Editing a minibinder against a Lokiarchaeum longin domain protein

The target is a longin domain-containing protein from Lokiarchaeum sp.

Target sequence: MIENLWILIKWGVLVFSKNYIELKVADDNLIAGFLSALGSFVKETTNEEIKSIIMEGRKFCYIVGDGLIIVVSVANQCNDILIQDLLKDIKSKFLEKYKEHIGNFLVDTDNFTNFDTDLEEILTKSDISTNA

Starting binder sequence: LRFRIEFKPRGGDGSVSLRRAPVDLVRRSAAFFAAASEEQADELFRFLEAILSQLYRRASPENRRAIEAALEALKQALAATRARKRRRRRRRRQ

In silico complex, binder last:
Amino acid sequence: MIENLWILIKWGVLVFSKNYIELKVADDNLIAGFLSALGSFVKETTNEEIKSIIMEGRKFCYIVGDGLIIVVSVANQCNDILIQDLLKDIKSKFLEKYKEHIGNFLVDTDNFTNFDTDLEEILTKSDISTNA
Amino acid sequence: LRFRIEFKPRGGDGSVSLRRAPVDLVRRSAAFFAAASEEQADELFRFLEAILSQLYRRASPENRRAIEAALEALKQALAATRARKRRRRRRRRQ
Repeated sequence: MIENLWILIKWGVLVFSKNYIELKVADDNLIAGFLSALGSFVKETTNEEIKSIIMEGRKFCYIVGDGLIIVVSVANQCNDILIQDLLKDIKSKFLEKYKEHIGNFLVDTDNFTNFDTDLEEILTKSDISTNA
Repeated sequence: LRFRIEFKPRGGDGSVSLRRAPVDLVRRSAAFFAAASEEQADELFRFLEAILSQLYRRASPENRRAIEAALEALKQALAATRARKRRRRRRRRQ
């Protein structure tokens, strides 16, 4: 089960978020900006793309590419292969729907507000949300 | 807060010349420290320290210095945040 999801475009601009678990910190922009900055720091200092950050009770899993950074928060025991497949599906759907807007000089975040329905469809089909 | 999208400068290996990620990480972490409780800020700092230690093993000697500088800057940011919060508590009691 995913806890939180953030979709950012380059330079750390948050364009979509979903919080199934309440944030302890005041807003999405603080968390998303921090996670994006950390991913960029990893890339600059190691020449490797970050995949995950593992904490005691949760992990943050990344997919980076095509001008997007997508991060989910999940419990540690969640299967990494299933999470990566989920992230690929979310990225593919987001690009399919919004590719023209991502390339613009000035991004209007109002363009992305209807992704909620698509996200719920992806989660419904995912083994992460249903283990039946 | 206003968000602007800037085109990424063409870098090749020029990301070293930009040095934006270390400064950006410190700024974003400092904002988080200021918004968080002292307990949450401690947890974030310990978390960052652990991550930076892992990156240190993977980094070139040049980039190891950048990691050390970032960690030192994070320590300073946390200390400064705590000093400001202590002054606010003292003012309220007076």

All structures here are models, and every effect on binding is a computed estimate, untested by experiment.

The first candidate carries Glu6Tyr, on the binder's strand, where the glutamate has no steady partner on the target. Predicted affinity falls relative to the starting design, which remains our reference. The binder can no longer be placed with confidence, and the starting contacts do not explain why.

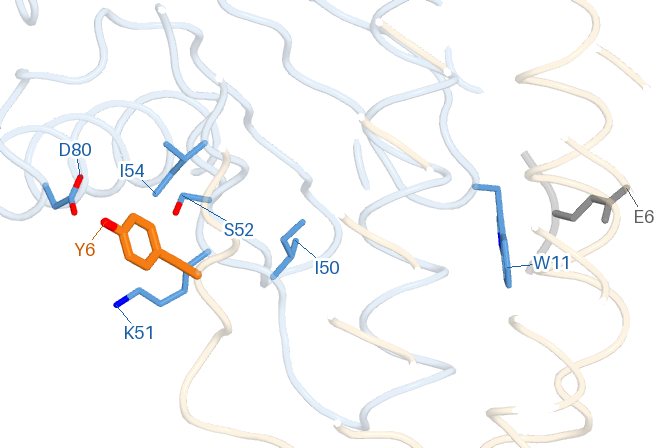
Glu6Tyr overlaid on the reference pose near target Lys51, Ser52 and Ile54, with the old side chain gray, the new one orange and target residues blue. The close-ups each come from a single predicted structure, whose polar contacts are dashed; the text goes by what most predictions agree on, which may be fewer bonds.

Phe47Leu changes a residue in the binder's second helix that rests on target Ile53 and Met55. The binder bearing it is predicted to engage about as tightly as the reference, which stays. Leucine makes no steady contact, and binder Leu25 loses target Leu38, so the ring's packing seems dispensable in this setting.

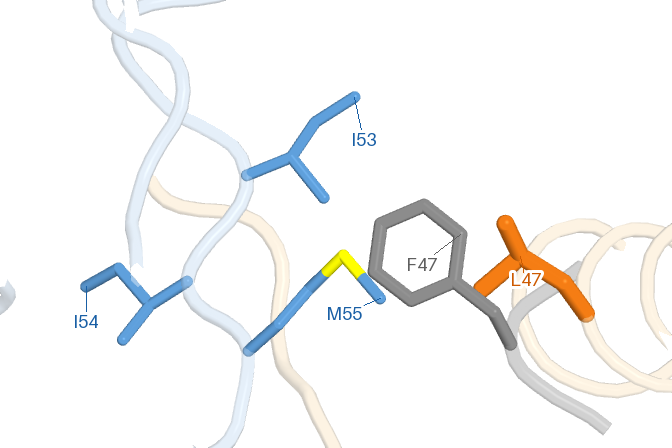
Phe47Leu beside target Ile53, Ile54 and Met55.

Arg20Trp replaces a first-helix arginine that lies against target Trp11. This one is expected to bind more loosely than the reference. No reliable binding arrangement emerges; perhaps a rigid indole cannot fit where the flexible arginine does.

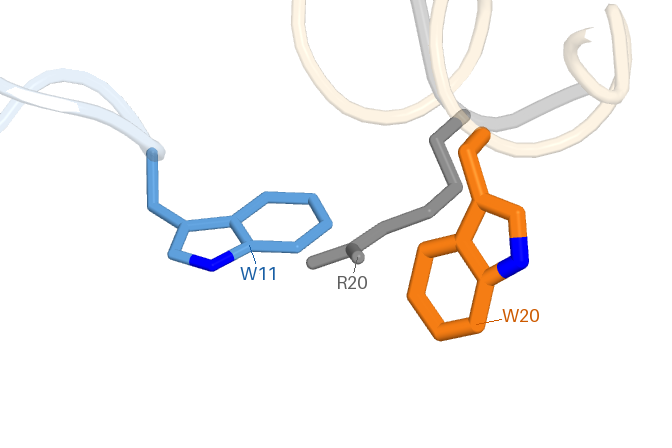
Arg20Trp beside target Trp11.

Leu55Ile alters a second-helix leucine that meets target Phe41, Val42 and Thr46. Computed affinity turns out essentially unchanged, and leucine stays. Isoleucine keeps only Val42 of those partners, while binder Phe32 gains target Leu30 and binder Phe47 gains target Leu38. The gains may offset the losses.

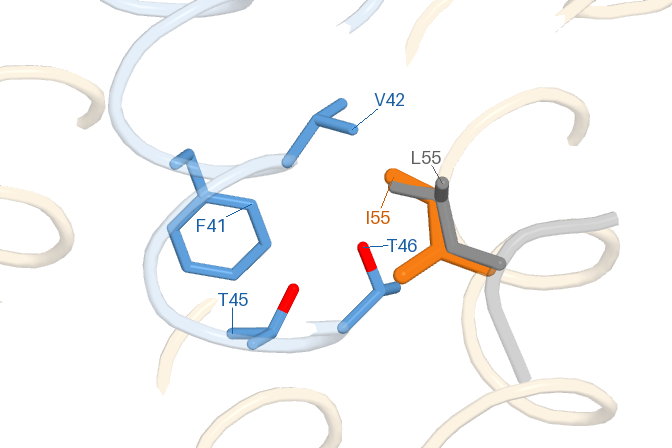
Leu55Ile among target Phe41, Val42, Thr45 and Thr46.

Leu25Glu and Ala35Lys come together in the first helix. Binder Leu25 nestles among target Phe34, Ala37, Leu38 and Phe41, whereas Ala35 only grazes target Leu30. Against the reference, the pair is predicted to make a far poorer binder, with no dependable placement. Burying a carboxylate in that hydrophobic patch is the likely cost, though the two edits are not separated.

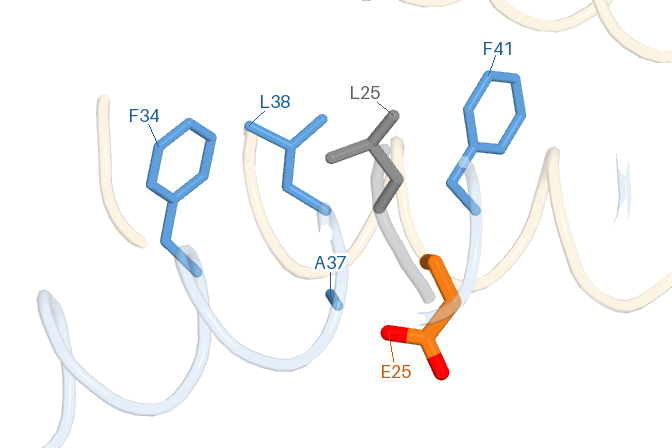
Leu25Glu overlaid on the reference pose, with target Phe34, Ala37, Leu38 and Phe41.

Leu55Gln returns to the leucine lying on target Phe41, Val42 and Thr46. With this edit, modelled affinity falls and the binder's position becomes uncertain. Since isoleucine is tolerated, the site probably wants a nonpolar side chain; an amide would give up water there with little in return.

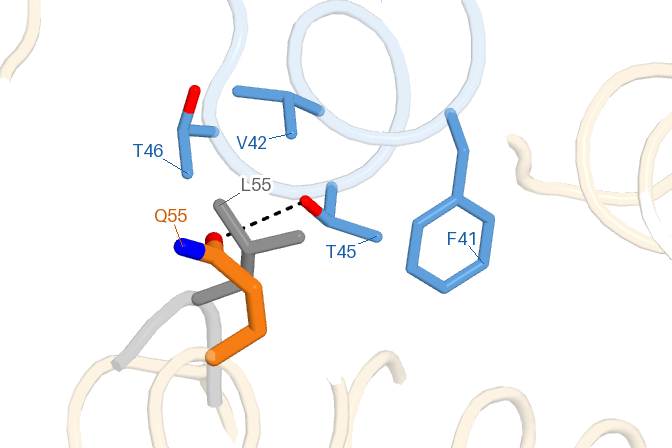
Leu55Gln among target Phe41, Val42, Thr45 and Thr46.

Ser17Gly and Ser60Lys change two loop serines, the former without a steady contact, the latter just brushing target Thr45. This candidate is predicted to engage more tightly and becomes the reference. Gly17 still has no regular partner, but Lys60 forms a main-chain hydrogen bond with the backbone of target Thr45. Binder Phe32, Gln40 and Phe47 gain target Ala26, Val25 and Leu38, respectively, while binder Arg20 leaves target Trp11 and binder Asn63 loses its bond to target Thr45. The binder may be reseating itself, and neither edit can take sole credit.

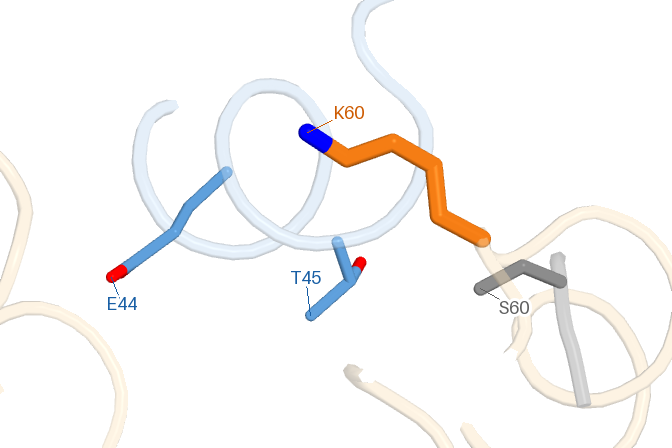
Ser60Lys beside target Glu44 and Thr45.

Arg10Lys swaps one positive side chain for another at a loop position with no consistent target contact. Expect binding indistinguishable from the reference, so arginine stays. Lysine finds no partner either, which may explain the indifference, although binder Asn63 recovers its bond to the backbone of target Thr45.

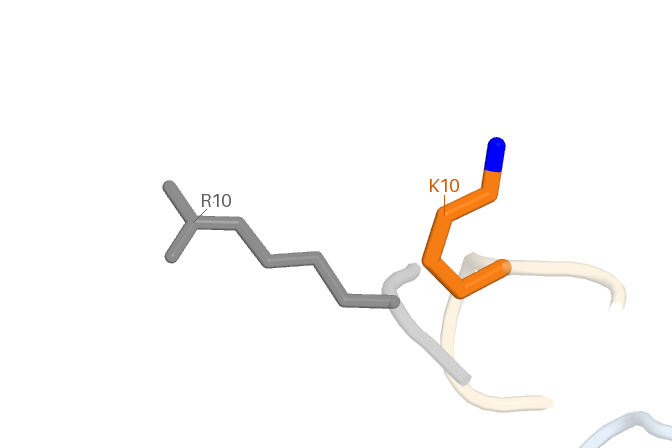
Arg10Lys, with no target residue near enough to draw.

Ile67Val trims a methyl group from a third-helix residue touching target Phe41 and Thr45. Predicted affinity comes out higher, and this becomes the reference. Valine keeps both partners, and binder Asn63 regains its hydrogen bond to the target's Thr45 backbone. The smaller side chain may let the helix settle better; the bond alone is a weak explanation, since it also returns with Arg10Lys.

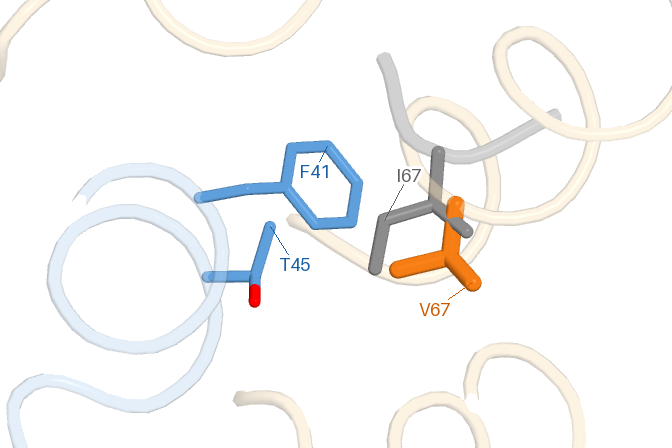
Ile67Val beside target Phe41 and Thr45.

Glu6Leu revisits the strand. In the present reference, binder Glu6 pairs its backbone with target Lys51 and Ser52, makes a further hydrogen bond to Ser52, and lies against Lys51 and Ile54, close to the like charge of target Asp80. The edit is predicted to leave a poorer binder. Leucine keeps the pairing and packing but lacks the extra Ser52 bond, which may matter more than relieving repulsion. Elsewhere, binder Lys8 loses target Lys51, and binder Ile51 replaces Phe47 against target Leu38.

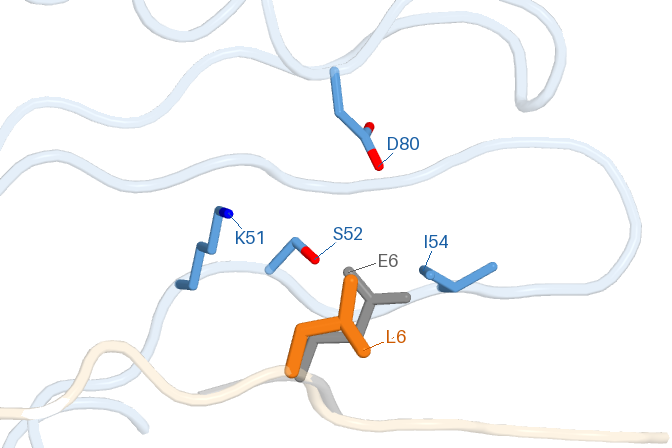
Glu6Leu with target Lys51, Ser52, Ile54 and Asp80.

Leu25Gly removes the first-helix side chain seated among target Phe34, Ala37, Leu38 and Phe41. Computed affinity falls sharply, and no convincing complex forms. Glycine presumably leaves the patch unfilled and may also loosen the helix. This time the loss traces to position 25 alone.

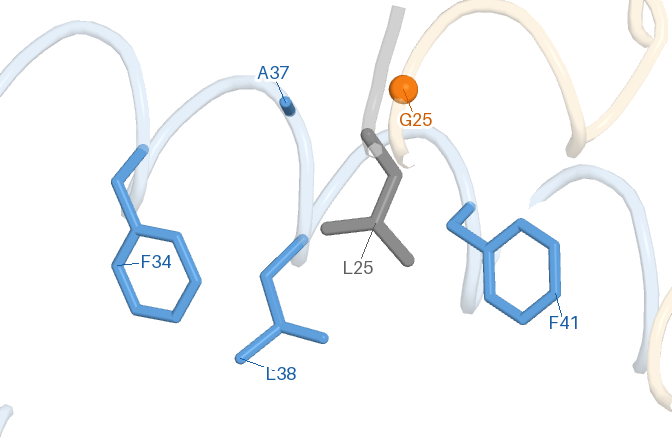
Leu25Gly overlaid on the reference pose, with target Phe34, Ala37, Leu38 and Phe41.

Ser15Thr and Leu55Ala alter a loop serine that skims target Lys43 and the leucine now resting on target Phe41 and Val42. The binder bearing both is predicted to engage less tightly than the reference. Thr15 has no steady partner, Ala55 scarcely reaches target Thr45 and Thr46, and binder Lys8 and Ala21 lose target Lys51 and Ser40, respectively. Lost hydrophobic bulk at 55 would fit the earlier edits there, but Ser15Thr may contribute.

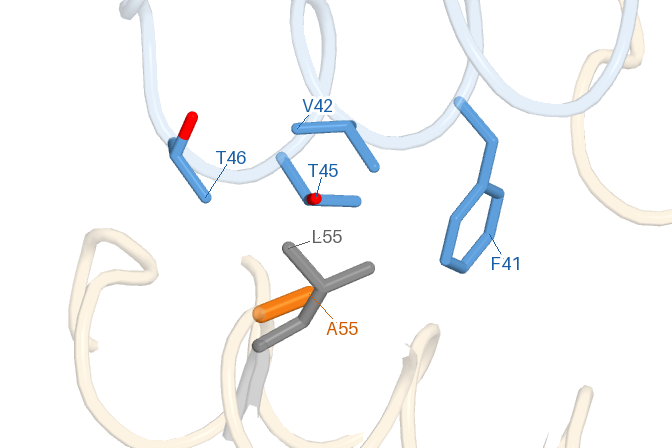
Leu55Ala with target Phe41, Val42, Thr45 and Thr46.

Arg2Leu, Lys60Asn and Val67Thr arrive together. Binder Arg2 lightly touches target Ile54, Met55 and Glu56; Lys60 bonds to the backbone of target Thr45 and leans on Asn47; Val67 meets target Phe41 and Thr45. The prediction flags this candidate as much looser than the reference. Leu2 remains marginal, Asn60 has no steady contact, and Thr67 only grazes the valine's partners. Binder Arg58 and Ala59 also release target Thr46 and Thr45. The grip around the end of that target helix seems to unravel, though no single edit can be blamed.

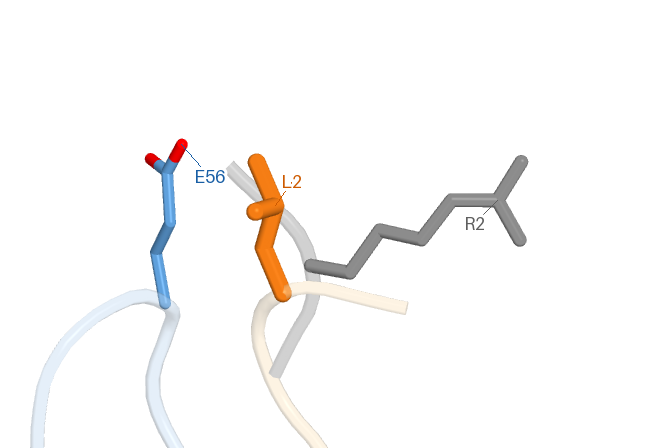
Arg2Leu beside target Glu56.

Glu6Met puts a flexible, uncharged side chain in place of the glutamate that contacts target Lys51, Ser52 and Ile54. Modelled affinity turns out lower. Backbone pairing survives, but the additional Ser52 bond goes, and binder Arg4, Lys8 and Phe47 lose their packing against target Ile54, Lys51 and Leu38, respectively. With tyrosine and leucine also disfavored, glutamate's polar tip plausibly helps position the strand, although that bond is not steady in the starting design.

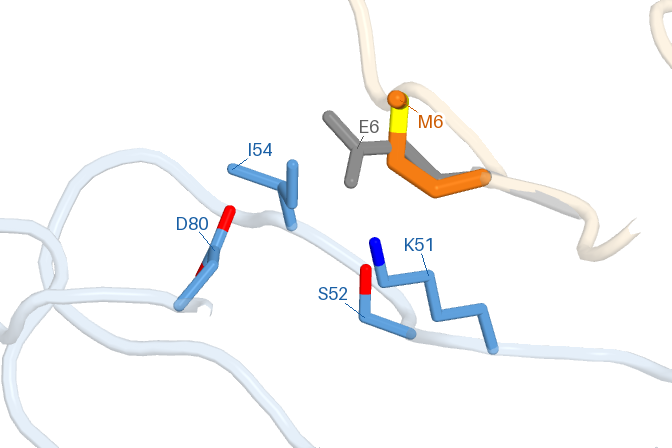
Glu6Met with target Lys51, Ser52, Ile54 and Asp80.

Ala70Ile enlarges a third-helix residue that sits against target Phe41. Compared with the reference, it is predicted to give a poorer binder. Isoleucine touches the same ring and gains nothing new, so its branched bulk may simply crowd a place that a methyl group already fills.

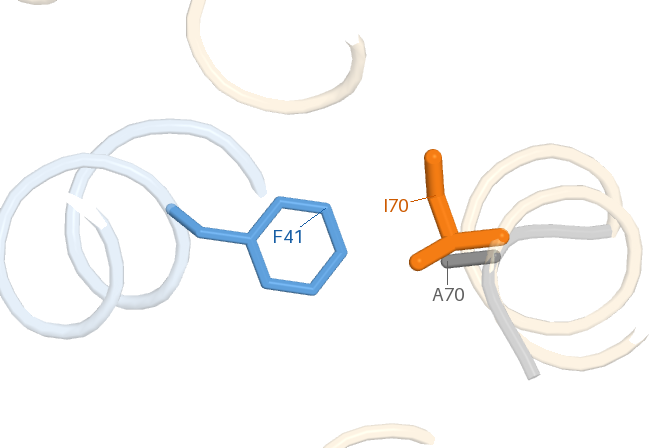
Ala70Ile beside target Phe41.

Arg4Phe changes a strand residue that both pairs with the backbone of target Ile54 and lies against that residue. Through this edit, predicted affinity drops. The backbone bond remains but the packing disappears, suggesting that arginine's pliable aliphatic stem follows the isoleucine better than a stiff ring can.

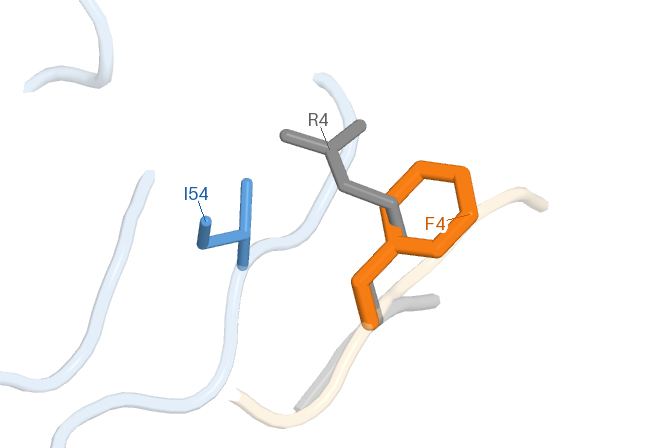
Arg4Phe beside target Ile54.

Phe7Thr replaces a strand aromatic lying against target Val42 and Glu48. This binder is expected to engage more tightly and becomes the reference. Threonine hydrogen-bonds to target Glu48 and contacts both it and Glu49. Binder Arg10 now reaches target Lys43 and bonds to Asn47, while binder Lys8 and Arg58 lose packing with target Lys51 and Thr46. A small hydroxyl-bearing residue probably suits this acidic spot and lets the neighboring loop approach.

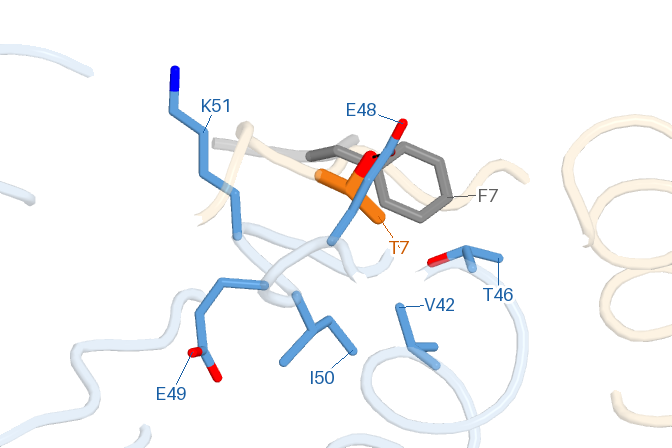
Phe7Thr with target Val42, Thr46, Glu48 and Glu49.

Arg10Ser shortens that loop arginine, which lies along target Lys43, Asn47, Glu48 and Glu49 and hydrogen-bonds to Asn47. The prediction is for binding much like the reference, which is kept. Serine only skims those residues, so the arginine's contacts seem to add little net benefit, perhaps because ordering a long side chain has its own cost.

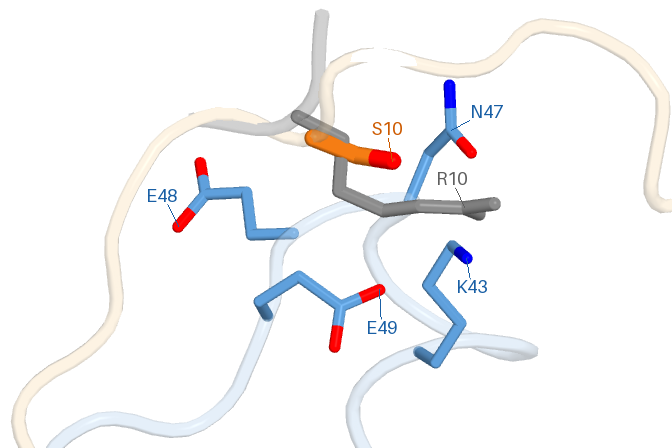
Arg10Ser with target Lys43, Asn47, Glu48 and Glu49.

Ser15Gly, Pro22Arg and Ala31Asp combine a loop edit with two in the first helix. Binder Ser15 has no steady partner, Pro22 rests on target Phe41, and Ala31 brushes target Leu30. Computed affinity turns out higher, and all three edits are kept. Gly15 grazes target Lys43 and Glu44, Arg22 keeps target Phe41, and Asp31 stays peripheral. The clearer gains lie elsewhere: binder Ile5 meets target Val42, while target Glu44 acquires a salt bridge from binder Arg10 and a hydrogen bond from the backbone of binder Val16. Added backbone freedom may let the loop close around Glu44, but the individual contributions are unresolved.

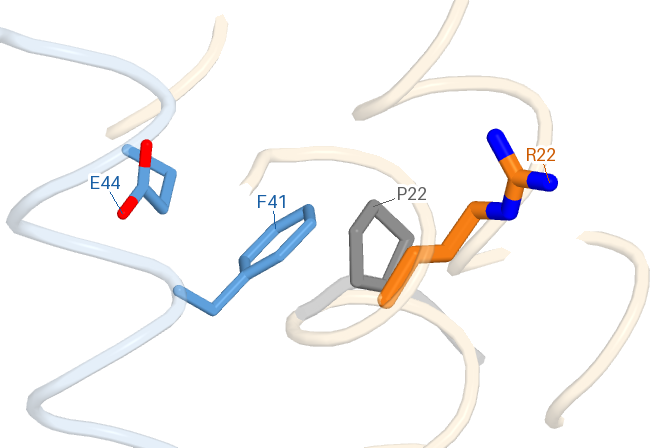
Pro22Arg beside target Phe41 and Glu44.

That candidate is the best overall and is predicted to bind far better than the start, with a confidently modelled interface. It carries Phe7Thr, Ser15Gly, Ser17Gly, Pro22Arg, Ala31Asp, Ser60Lys and Ile67Val.

Final binder sequence: LRFRIETKPRGGDGGVGLRRARVDLVRRSADFFAAASEEQADELFRFLEAILSQLYRRAKPENRRAVEAALEALKQALAATRARKRRRRRRRRQ

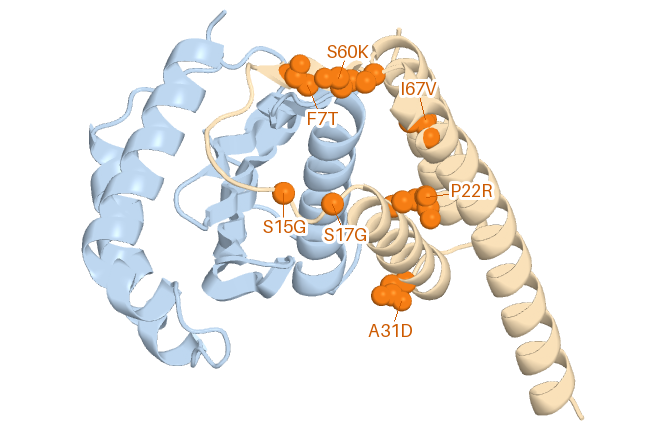
The whole final complex, with the target pale blue, the binder pale orange and side chains that differ from the start as orange spheres.

The predictions favor a binder that covers the target's hydrophobic helix face, formed by Phe34, Ala37, Leu38, Phe41 and Val42. Binder Leu25 is central, with Phe32, Leu44, Phe47, Leu48 and Leu52 extending the cover, although position 47 tolerates leucine in the starting design. Position 55 does best with a substantial aliphatic residue, leucine or isoleucine. On the third helix, smaller nonpolar side chains are favored against target Phe41: valine at 67 and alanine at 70 both outdo isoleucine.

They also favor a binder strand paired along target Glu49 to Ile54, with arginine at binder position 4, glutamate at 6 for target Ser52, and threonine at 7 for target Glu48. Around target Glu44 and Thr45, the best design makes hydrogen bonds from its glycine-rich loop, the backbone of Lys60 and Asn63, while binder position 10 is permissive where tested. What the predictions advise against is putting charge or polarity into the hydrophobic patch, stripping side chains from its center, and swapping the binder's charged residues at 4, 6 or 20 for large hydrophobic ones.